A phenylalanine on a strand of the target, a cupin domain-containing protein from Actinomycetes, meets both chains of the antibody Fv designed against it. All structures and outcomes here are computed predictions, and none comes from an assay.

Target: MLIEPDGADDDEFWFVAVAGEDYGVDVSTIHLSTNQVGQSPPLHQHPYPETVVVLRGRSEFTIGSELRAVGAGTTLIIPAFTPHTFRVLGDGRYESLAHHLSPKFVTEEL

Starting design: VH: QVQLQQSGADLVRPGASVKLSCTASGFSLEGHTMHWVKQRPEQGLEWIGRINPSTGKTKYAPKFQDKATLTADTSSNTAYLQLSSLTSEDTAVYYCGRFFFVFSWGQGTTLTVSS VL: DIVMTQSQKLMSTSVGDRVSITCKASQITNHRIAWYQQKPGQSPKPLIYLVTTRATGVPDRFTGSGSGTDFTLTINNVQSDDLADYFCLQDRKNQVTFGAGTKLELK

This is the structural model for those sequences.
């Protein structure tokens, strides 16, 4: 089963969301790409752990009380019920792959 | 506070052009894709297109490709929608919006095209 | 183009009821479905995005569900303040199409 990207590098922001429940798998993914510097989603949390692999560029993550700048190759572990957000840093396109350890996306904006 | 402030209501004649504005406050327009939407009571909401304010690159819905021109001026933090060759079909409320997973909309501009 | 269809244009309800508003896409939307509330003279207000995620400040009596091409906004324990127009949209490839909307009114 194959799901193609939902945008190209000339799009300012694109993402592909795959809910595991639609395919009988226990993990859901968000693959995103953006050059929208300084943009942040609302602070949020999930009832499940999340991993984020930074594929390209740099961002600043808030995870619980910690604030860290991260770049390509970094893997982040975000425990269940842990408030988090990110902000794209202004040194090029940012791209990441998030694994939500759940067949369903469940997000609480804070 | 993040806000999108749109230009005031406008009354124009058929055949003219109009340029509607959308000014951002609380964030820089540069690096944020801006969208425009048309709303008529019986026709609902229609997406006009989007612009990258940093590069000027645009994408339009096919229906609006010969009607609308999107521009942006990052120095004034303002996005623009120009509508040409106006007809009564262009009478509507026009919204600008910033998209990041969900839209944040301006307050809308009412355009009336009347003889 | 992806066509979004809301088959119910008008729904009548009573305070305290449970209401389900449906939306069907003409093709797969890759989970890129949102619901907005609009009251007369106001800009649309986000309710739900990514099928199920409530926007900040939205009460938990609003829930989103669905998969494939069939999506539902459910309002539990309807309040008088919930009387509005509701529309779905899809934003796949950063290109947007809207449902025609469903008006919710009191019986």
């Amino acid at each position: 089963m194959l799901i193609e990207p939902d945008g190209a590098d000339d799009d300012e922001f694109w993402f592909v969301a795959v809910a595991g429940e639609d395919y009988g798998v226990d993990v859901s993914t968000i693959h995103l790409s953006t050059n929208q510097v300084g943009q942040s989603p609302p602070l949020h949390q999930h009832p499940y752990p999340e991993t984020v692999v930074v594929l390209r560029g740099r961002s600043e993550f808030t995870i619980g009380s910690e604030l860290r700048a991260v770049g390509a190759g970094t893997t982040l572990i975000i425990p269940a019920f842990t408030p988090h957000t990110f902000r794209v840093l202004g040194d090029g396109r940012y791209e990441s792959l998030a694994h939500h350890l759940s067949p369903k996306f469940v997000t609480e904006e804070l | 506070q993040v806000q999108l402030q749109q230009s005031g209501a406008d009354l124009v004649r058929p055949g003219a052009s109009v340029k509607l504005s959308c000014t951002a406050s609380g964030f820089s327009l540069e690096g944020h894709t801006m969208h425009w939407v048309k709303q008529r009571p019986e026709q609902g909401l229609e997406w006009i297109g989007r612009i990258n304010p940093s590069t000027g690159k645009t994408k339009y819905a096919p229906k609006f490709q010969d009607k609308a021109t999107l521009t942006a001026d990052t120095s004034s933090n303002t996005a623009y929608l120009q509508l040409s060759s106006l007809t009564s079909e262009d009478t509507a409320v026009y919204y600008c919006g910033r998209f990041f997973f969900v839209f944040s909309w301006g307050q809308g501009t009412t355009l009336t095209v009347s003889s | 183009d992806i066509v979004m269809t809301q088959s119910q244009k008008l729904m009548s309800t009573s305070v305290g009821d449970r209401v389900s508003i449906t939306c069907k896409a003409s093709q797969i939307t890759n989970h890129r479905i949102a619901w907005y509330q609009q009251k007369p003279g106001q800009s649309p207000k986000p309710l739900i995005y990514l099928v199920t995620t409530r926007a900040t400040g939205v009460p938990d009596r609003f829930t989103g569900s669905g998969s494939g091409t069939d999506f539902t906004l459910t309002i539990n324990n309807v309040q008088s303040d919930d009387l509005a127009d509701y529309f779905c949209l899809q934003d796949r490839k950063n290109q947007v199409t809207f449902g025609a909307g469903t008006k919710l009114e009191l019986k």

That phenylalanine is Phe15, with Phe13 nearby and acidic loops around them. Numbering runs sequentially along each chain, not by an antibody scheme. Binder residues are marked heavy-chain or light-chain, and other numbered residues are the target's.

The first variant changes heavy-chain Phe100 to Tyr in CDR-H3 and light-chain Leu50 to Arg in CDR-L2. The phenylalanine lies against Phe13, Gln39, Ser40 and Pro41, the leucine against Phe15. The pair is predicted to bind worse. These contacts persist and the arginine adds Ile30, so the cost may lie in burying polar groups.

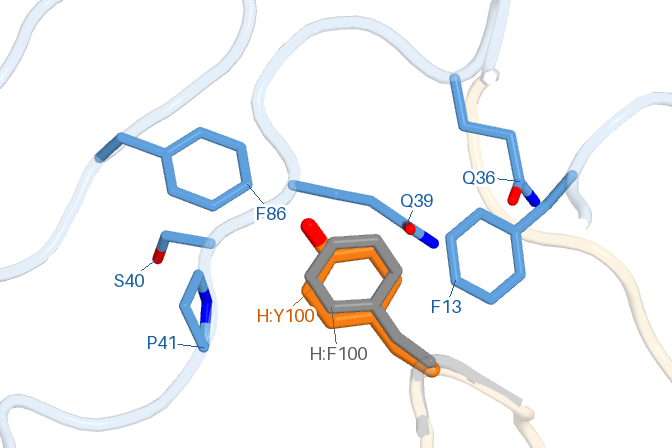
Heavy-chain Phe100 to Tyr near Phe13 and Pro41, with the old side chain gray, the new one orange and target residues blue. The close-ups each come from a single predicted structure, whose polar contacts are dashed; the description keeps to bonds found in a majority of the models.

Heavy-chain Asn52 to Gln lengthens a CDR-H2 residue hydrogen-bonded to Glu12. The modelled interaction is about as strong, and the asparagine stays. Glutamine touches Asp11 and Glu12 without those bonds, but heavy-chain Ser54 now bonds to Glu12, perhaps compensating.

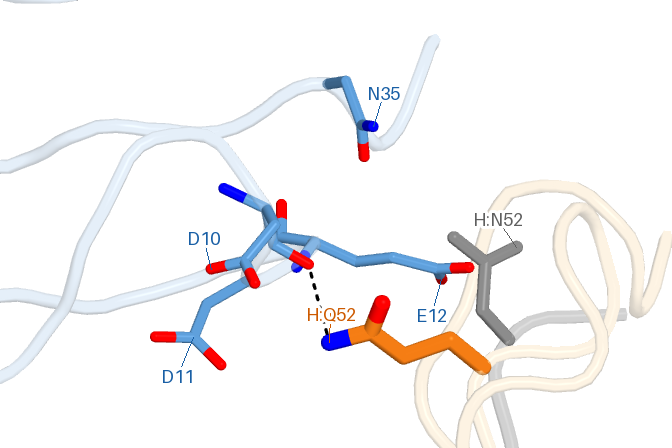
Heavy-chain Asn52 to Gln beside Asp11 and Glu12.

Heavy-chain His32 to Asn comes with heavy-chain Phe101 to Ser. The CDR-H1 histidine grazes Gln36 and Gln39, while the CDR-H3 phenylalanine rests on Phe13 and Phe15. Together they are predicted to destabilize the complex. Asparagine hydrogen-bonds to Glu12 and Gln36, but serine finds no lasting partner, and the lost aromatic contact probably outweighs the gain.

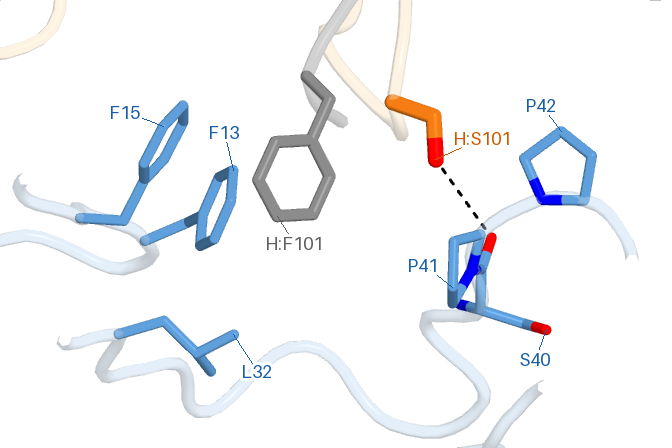
Heavy-chain Phe101 to Ser beside Phe13 and Phe15.

Heavy-chain Phe101 to Leu, alone, swaps the same ring on Phe13 and Phe15 for a smaller hydrophobic group. The modelled interaction gets weaker. Leucine holds only Phe15, suggesting that it takes a broad ring to span both.

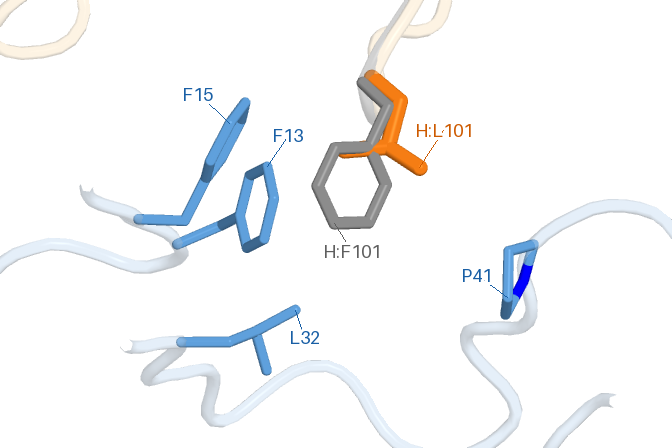
Heavy-chain Phe101 to Leu with Phe13 and Phe15.

Light-chain Arg32 to Tyr alters a CDR-L1 residue that forms a salt bridge with Asp6, lies on Phe15 and hydrogen-bonds to that residue's backbone. This variant is predicted to bind worse. Tyrosine preserves both Phe15 contacts but loses the bridge, and light-chain Asn94 releases the Phe13 backbone. Arginine's shape and charge may both matter.

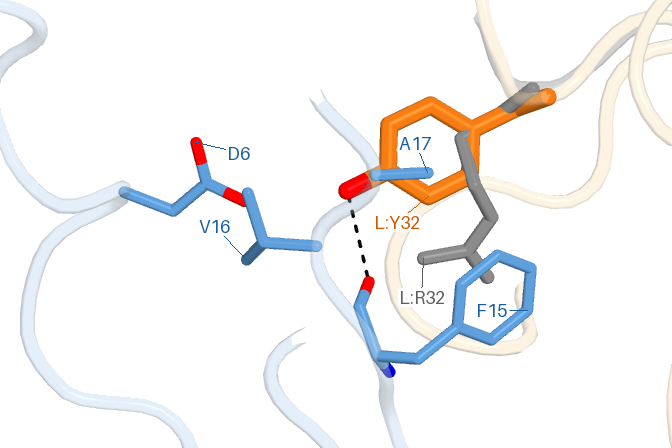
Light-chain Arg32 to Tyr near Asp6 and Phe15.

Heavy-chain His32 to Tyr is paired with light-chain His31 to Arg. The first histidine skims Gln36 and Gln39, and the second, in CDR-L1, contacts Ala17 and Phe105. The pair is predicted to stabilize the complex and is carried forward. Tyrosine meets Gln39 and hydrogen-bonds to the Ser40 backbone, while arginine touches Ala19 and Phe105 and forms a salt bridge with Asp22. Longer reach could help at either position.

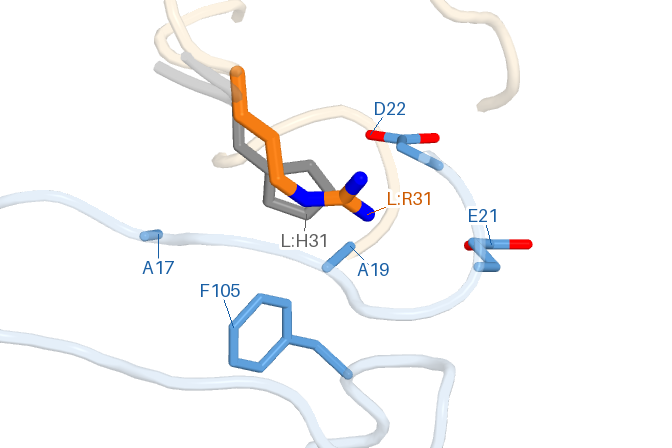
Light-chain His31 to Arg with Ala19, Asp22 and Phe105.

The next variant makes heavy-chain Asn52 to Lys, where asparagine touches Glu12, and light-chain Arg54 to Tyr, at a CDR-L2 position without a persistent partner. The modelled interaction gets much weaker. Lysine still touches Glu12 and tyrosine brushes Thr107. Despite new bonds to Glu21 elsewhere, heavy-chain contacts with Phe13, Gln36 and Gln39 are lost, hinting at a poorer overall fit.

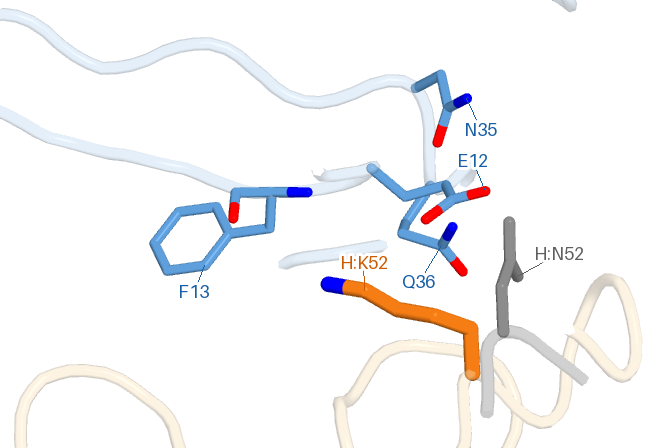
Heavy-chain Asn52 to Lys near Glu12 and Gln36.

Light-chain Leu50 to Phe and light-chain Arg92 to Phe replace a leucine on Phe15 and a CDR-L3 arginine salt-bridged to Asp6. The result is predicted to bind far worse. The first ring reaches Phe15, Ala17, Ile30 and Phe105, but the second meets Asp6 without a charge. Light-chain Arg31 also loses Asp22, and heavy-chain Phe101 loses Ile30. Extra hydrophobic contact apparently cannot repay these losses.

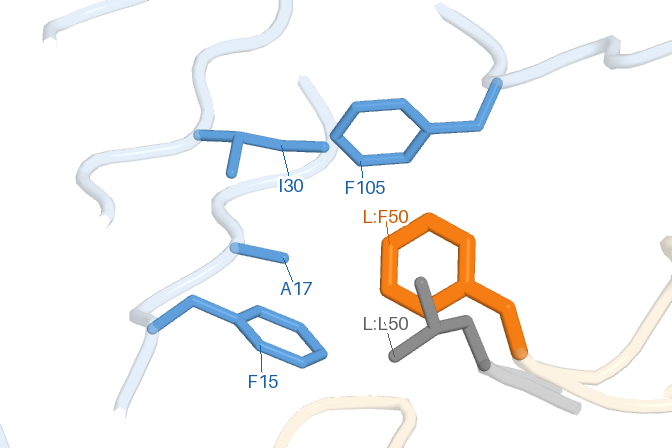
Light-chain Leu50 to Phe among Phe15, Ala17, Ile30 and Phe105.

Light-chain Arg32 to Lys retains the charge of a residue that now touches Phe15 and bonds to its backbone. This replacement is predicted to destabilize the complex. Lysine makes both contacts, so they do not explain the result. Arginine's flat guanidinium group may simply sit better against the ring.

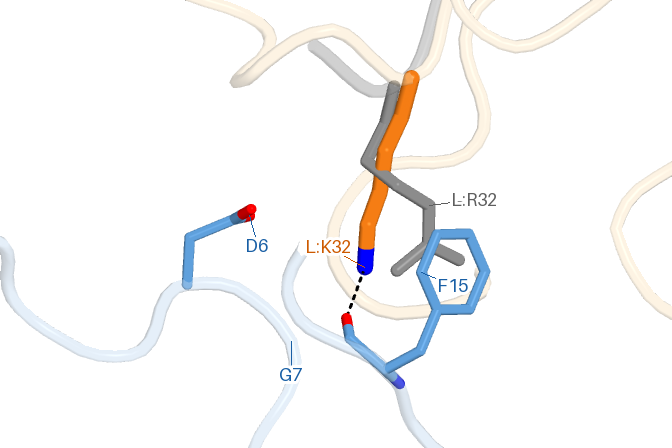
Light-chain Arg32 to Lys beside Asp6 and Phe15.

Light-chain Arg31 to Gln comes with light-chain Thr56 to Asn. The arginine engages Ala19, Phe105 and Asp22, and the CDR-L2 threonine hydrogen-bonds to Glu109. Against the best design so far, the modelled interaction gets far weaker. Glutamine touches only Ala17, and asparagine keeps the backbone bond to Glu109 but not the side-chain one. Loosening the hold on both acidic residues is the likely cause.

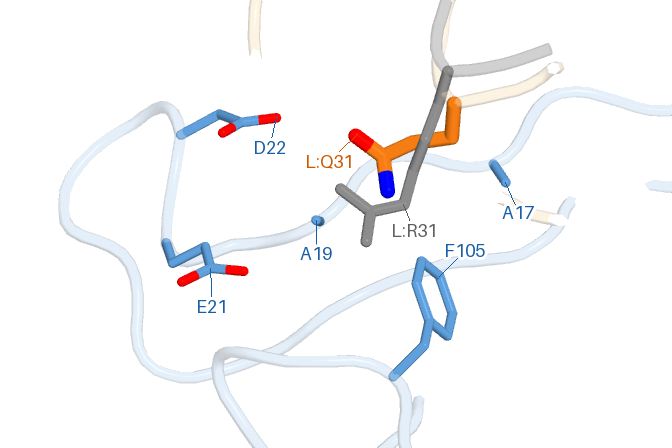
Light-chain Arg31 to Gln with Ala17, Asp22 and Phe105.

Light-chain Tyr49 to His and light-chain Leu50 to Lys change a framework tyrosine hydrogen-bonded to Glu109 and its neighbor on Phe15. They are predicted to destabilize the complex greatly. Histidine scarcely reaches Glu109, while lysine remains on Phe15. The missing bond may contribute, as may a charge on a hydrophobic surface, echoing the earlier arginine there.

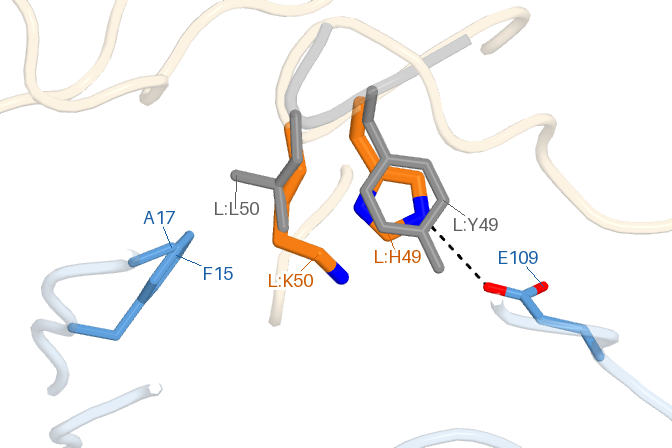
Light-chain Tyr49 to His and Leu50 to Lys near Phe15 and Glu109.

Heavy-chain Thr55 to Ser, at a CDR-H2 position with no regular contact, accompanies light-chain Arg32 to Tyr, where arginine holds Phe15. This combination is predicted to bind worse. Serine grazes Glu12, and tyrosine keeps the Phe15 contacts and touches Asp6. Those contacts offer no clear explanation, though heavy-chain Tyr32 loses Gln39 and the outcome matches the earlier tyrosine-only variant.

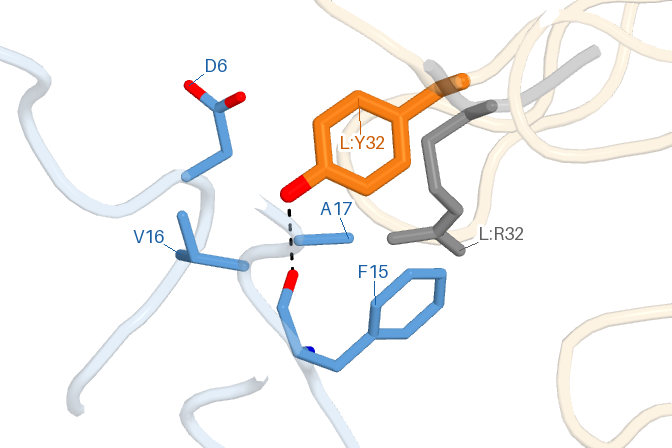
Light-chain Arg32 to Tyr with Asp6, Phe15 and Ala17.

Heavy-chain Phe100 to Trp enlarges the ring lying against Phe13, Gln39, Ser40 and Pro41. The modelled interaction gets stronger, making this the best design so far. Tryptophan gives up Ser40 but adds Leu32, Pro42 and Phe86. It probably fills a hydrophobic recess that neither phenylalanine nor tyrosine reaches.

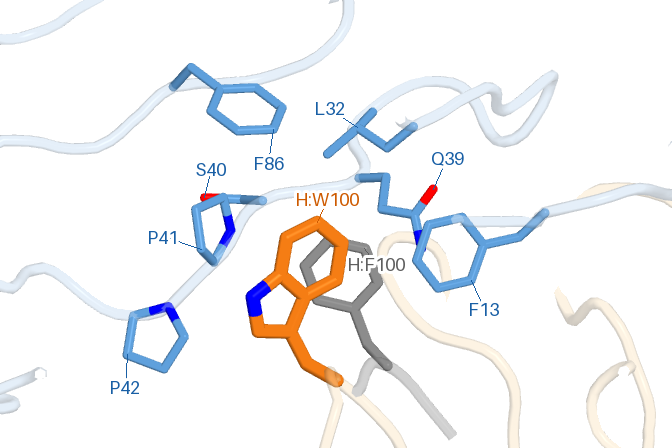
Heavy-chain Phe100 to Trp among Phe13, Leu32, Pro41, Pro42 and Phe86.

Heavy-chain Asn52 to Val removes an amide now touching Glu12 and Gln36. Predicted binding is essentially unchanged, and the replacement is not kept. Valine touches the same pair, so the amide seems dispensable.

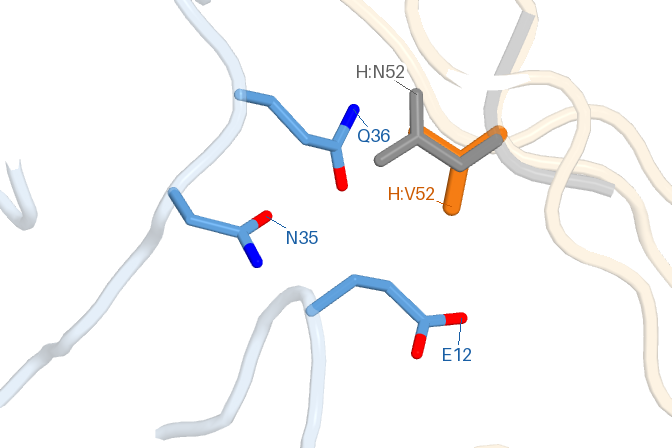
Heavy-chain Asn52 to Val beside Glu12 and Gln36.

Heavy-chain Tyr32 to His restores a starting residue, alongside light-chain Asn30 to Arg in CDR-L1. The tyrosine residue hydrogen-bonds to Gln36 and Ser40, the asparagine to Asp6. The variant is predicted to bind better, and both replacements are kept. Histidine merely touches Ser40, while arginine lies along Asp6 and bonds to the Glu4 backbone. That added reach is a plausible reason, although neither replacement is tested alone.

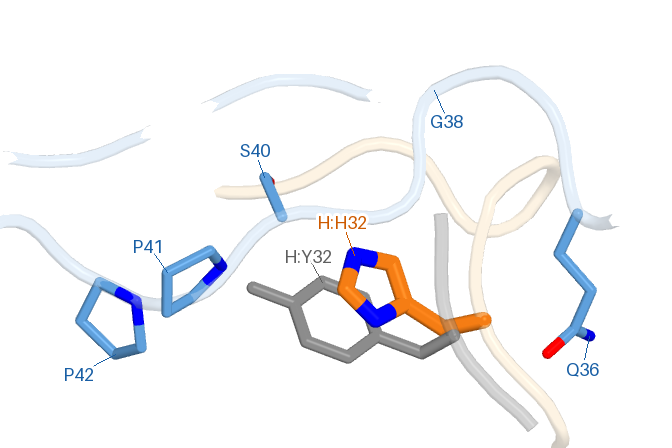
Heavy-chain Tyr32 to His near Gln36 and Ser40.

Heavy-chain Thr33 to His is combined with light-chain Arg30 to Asn. The CDR-H1 threonine hydrogen-bonds to Gln36, and the arginine holds Glu4 and Asp6. Here the modelled interaction gets weaker. Histidine touches Gln36 and bonds to Glu12, and asparagine bonds to Asp6. The Glu4 bond disappears, as does the one from light-chain Lys93 to the Asp6 backbone, so a looser grip on this loop may be responsible.

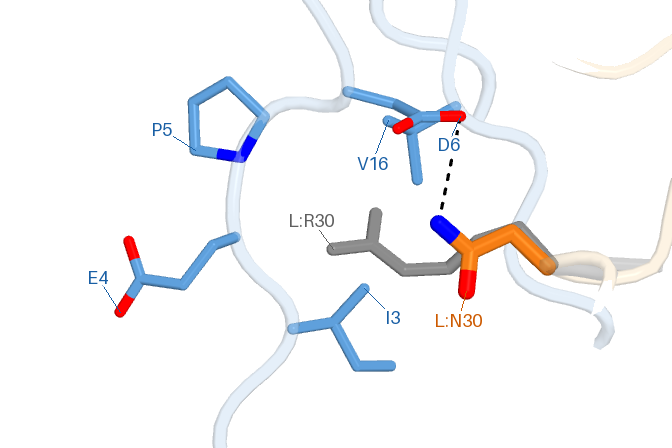
Light-chain Arg30 to Asn beside Glu4 and Asp6.

Heavy-chain Arg98 to Gln and light-chain Arg32 to Val replace a CDR-H3 arginine that skims Pro42 and the arginine resting on Phe15. They are predicted to destabilize the complex severely. Glutamine has no stable contact, valine only brushes Ala17, and the antibody shifts on the target. Valine is probably too short to cover Phe15, though the glutamine may also contribute.

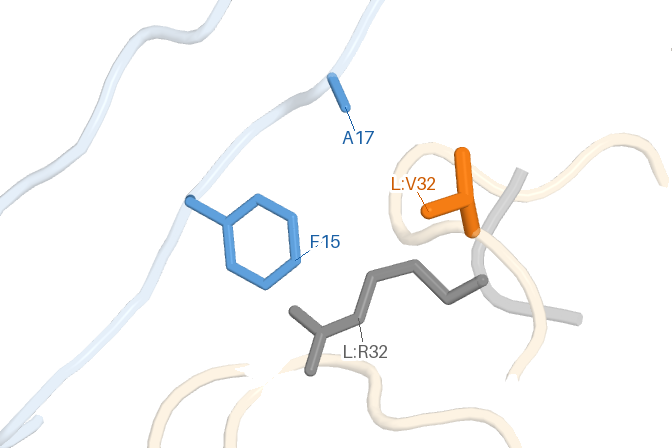
Light-chain Arg32 to Val near Phe15 and Ala17.

The best design overall carries heavy-chain Phe100 to Trp, light-chain Asn30 to Arg and light-chain His31 to Arg. It is predicted to bind far better than the start, and its interface is modelled with confidence.

Final design: VH: QVQLQQSGADLVRPGASVKLSCTASGFSLEGHTMHWVKQRPEQGLEWIGRINPSTGKTKYAPKFQDKATLTADTSSNTAYLQLSSLTSEDTAVYYCGRFWFVFSWGQGTTLTVSS VL: DIVMTQSQKLMSTSVGDRVSITCKASQITRRRIAWYQQKPGQSPKPLIYLVTTRATGVPDRFTGSGSGTDFTLTINNVQSDDLADYFCLQDRKNQVTFGAGTKLELK

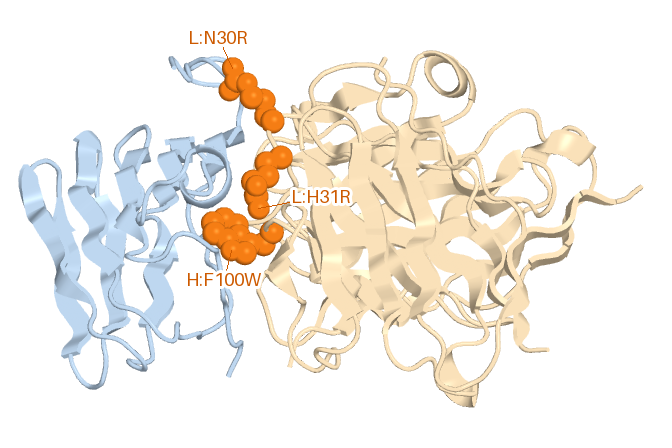
The final complex, with the target pale blue, the binder pale orange and side chains that differ from the start as orange spheres.

The predictions favor an aromatic CDR-H3 over the target's hydrophobic strands: heavy-chain Phe99 and Phe101 covering Phe13, Phe15 and Ile30, and heavy-chain Trp100 reaching Phe86. Against Phe15 they prefer light-chain Arg32 to lysine or tyrosine. Paired replacements also point to long, positive side chains at the acidic rim, with light-chain Arg30 and Arg92 by Asp6 and light-chain Arg31 by Glu21 and Asp22, and to keeping light-chain Tyr49 and Thr56 near Glu109. Heavy-chain position 52 tolerates glutamine or valine. The predictions argue against shrinking heavy-chain Phe101 and, less certainly because the evidence comes from pairs, against lysine at heavy-chain position 52, charge or extra bulk at light-chain Leu50, and removing the rim's arginines.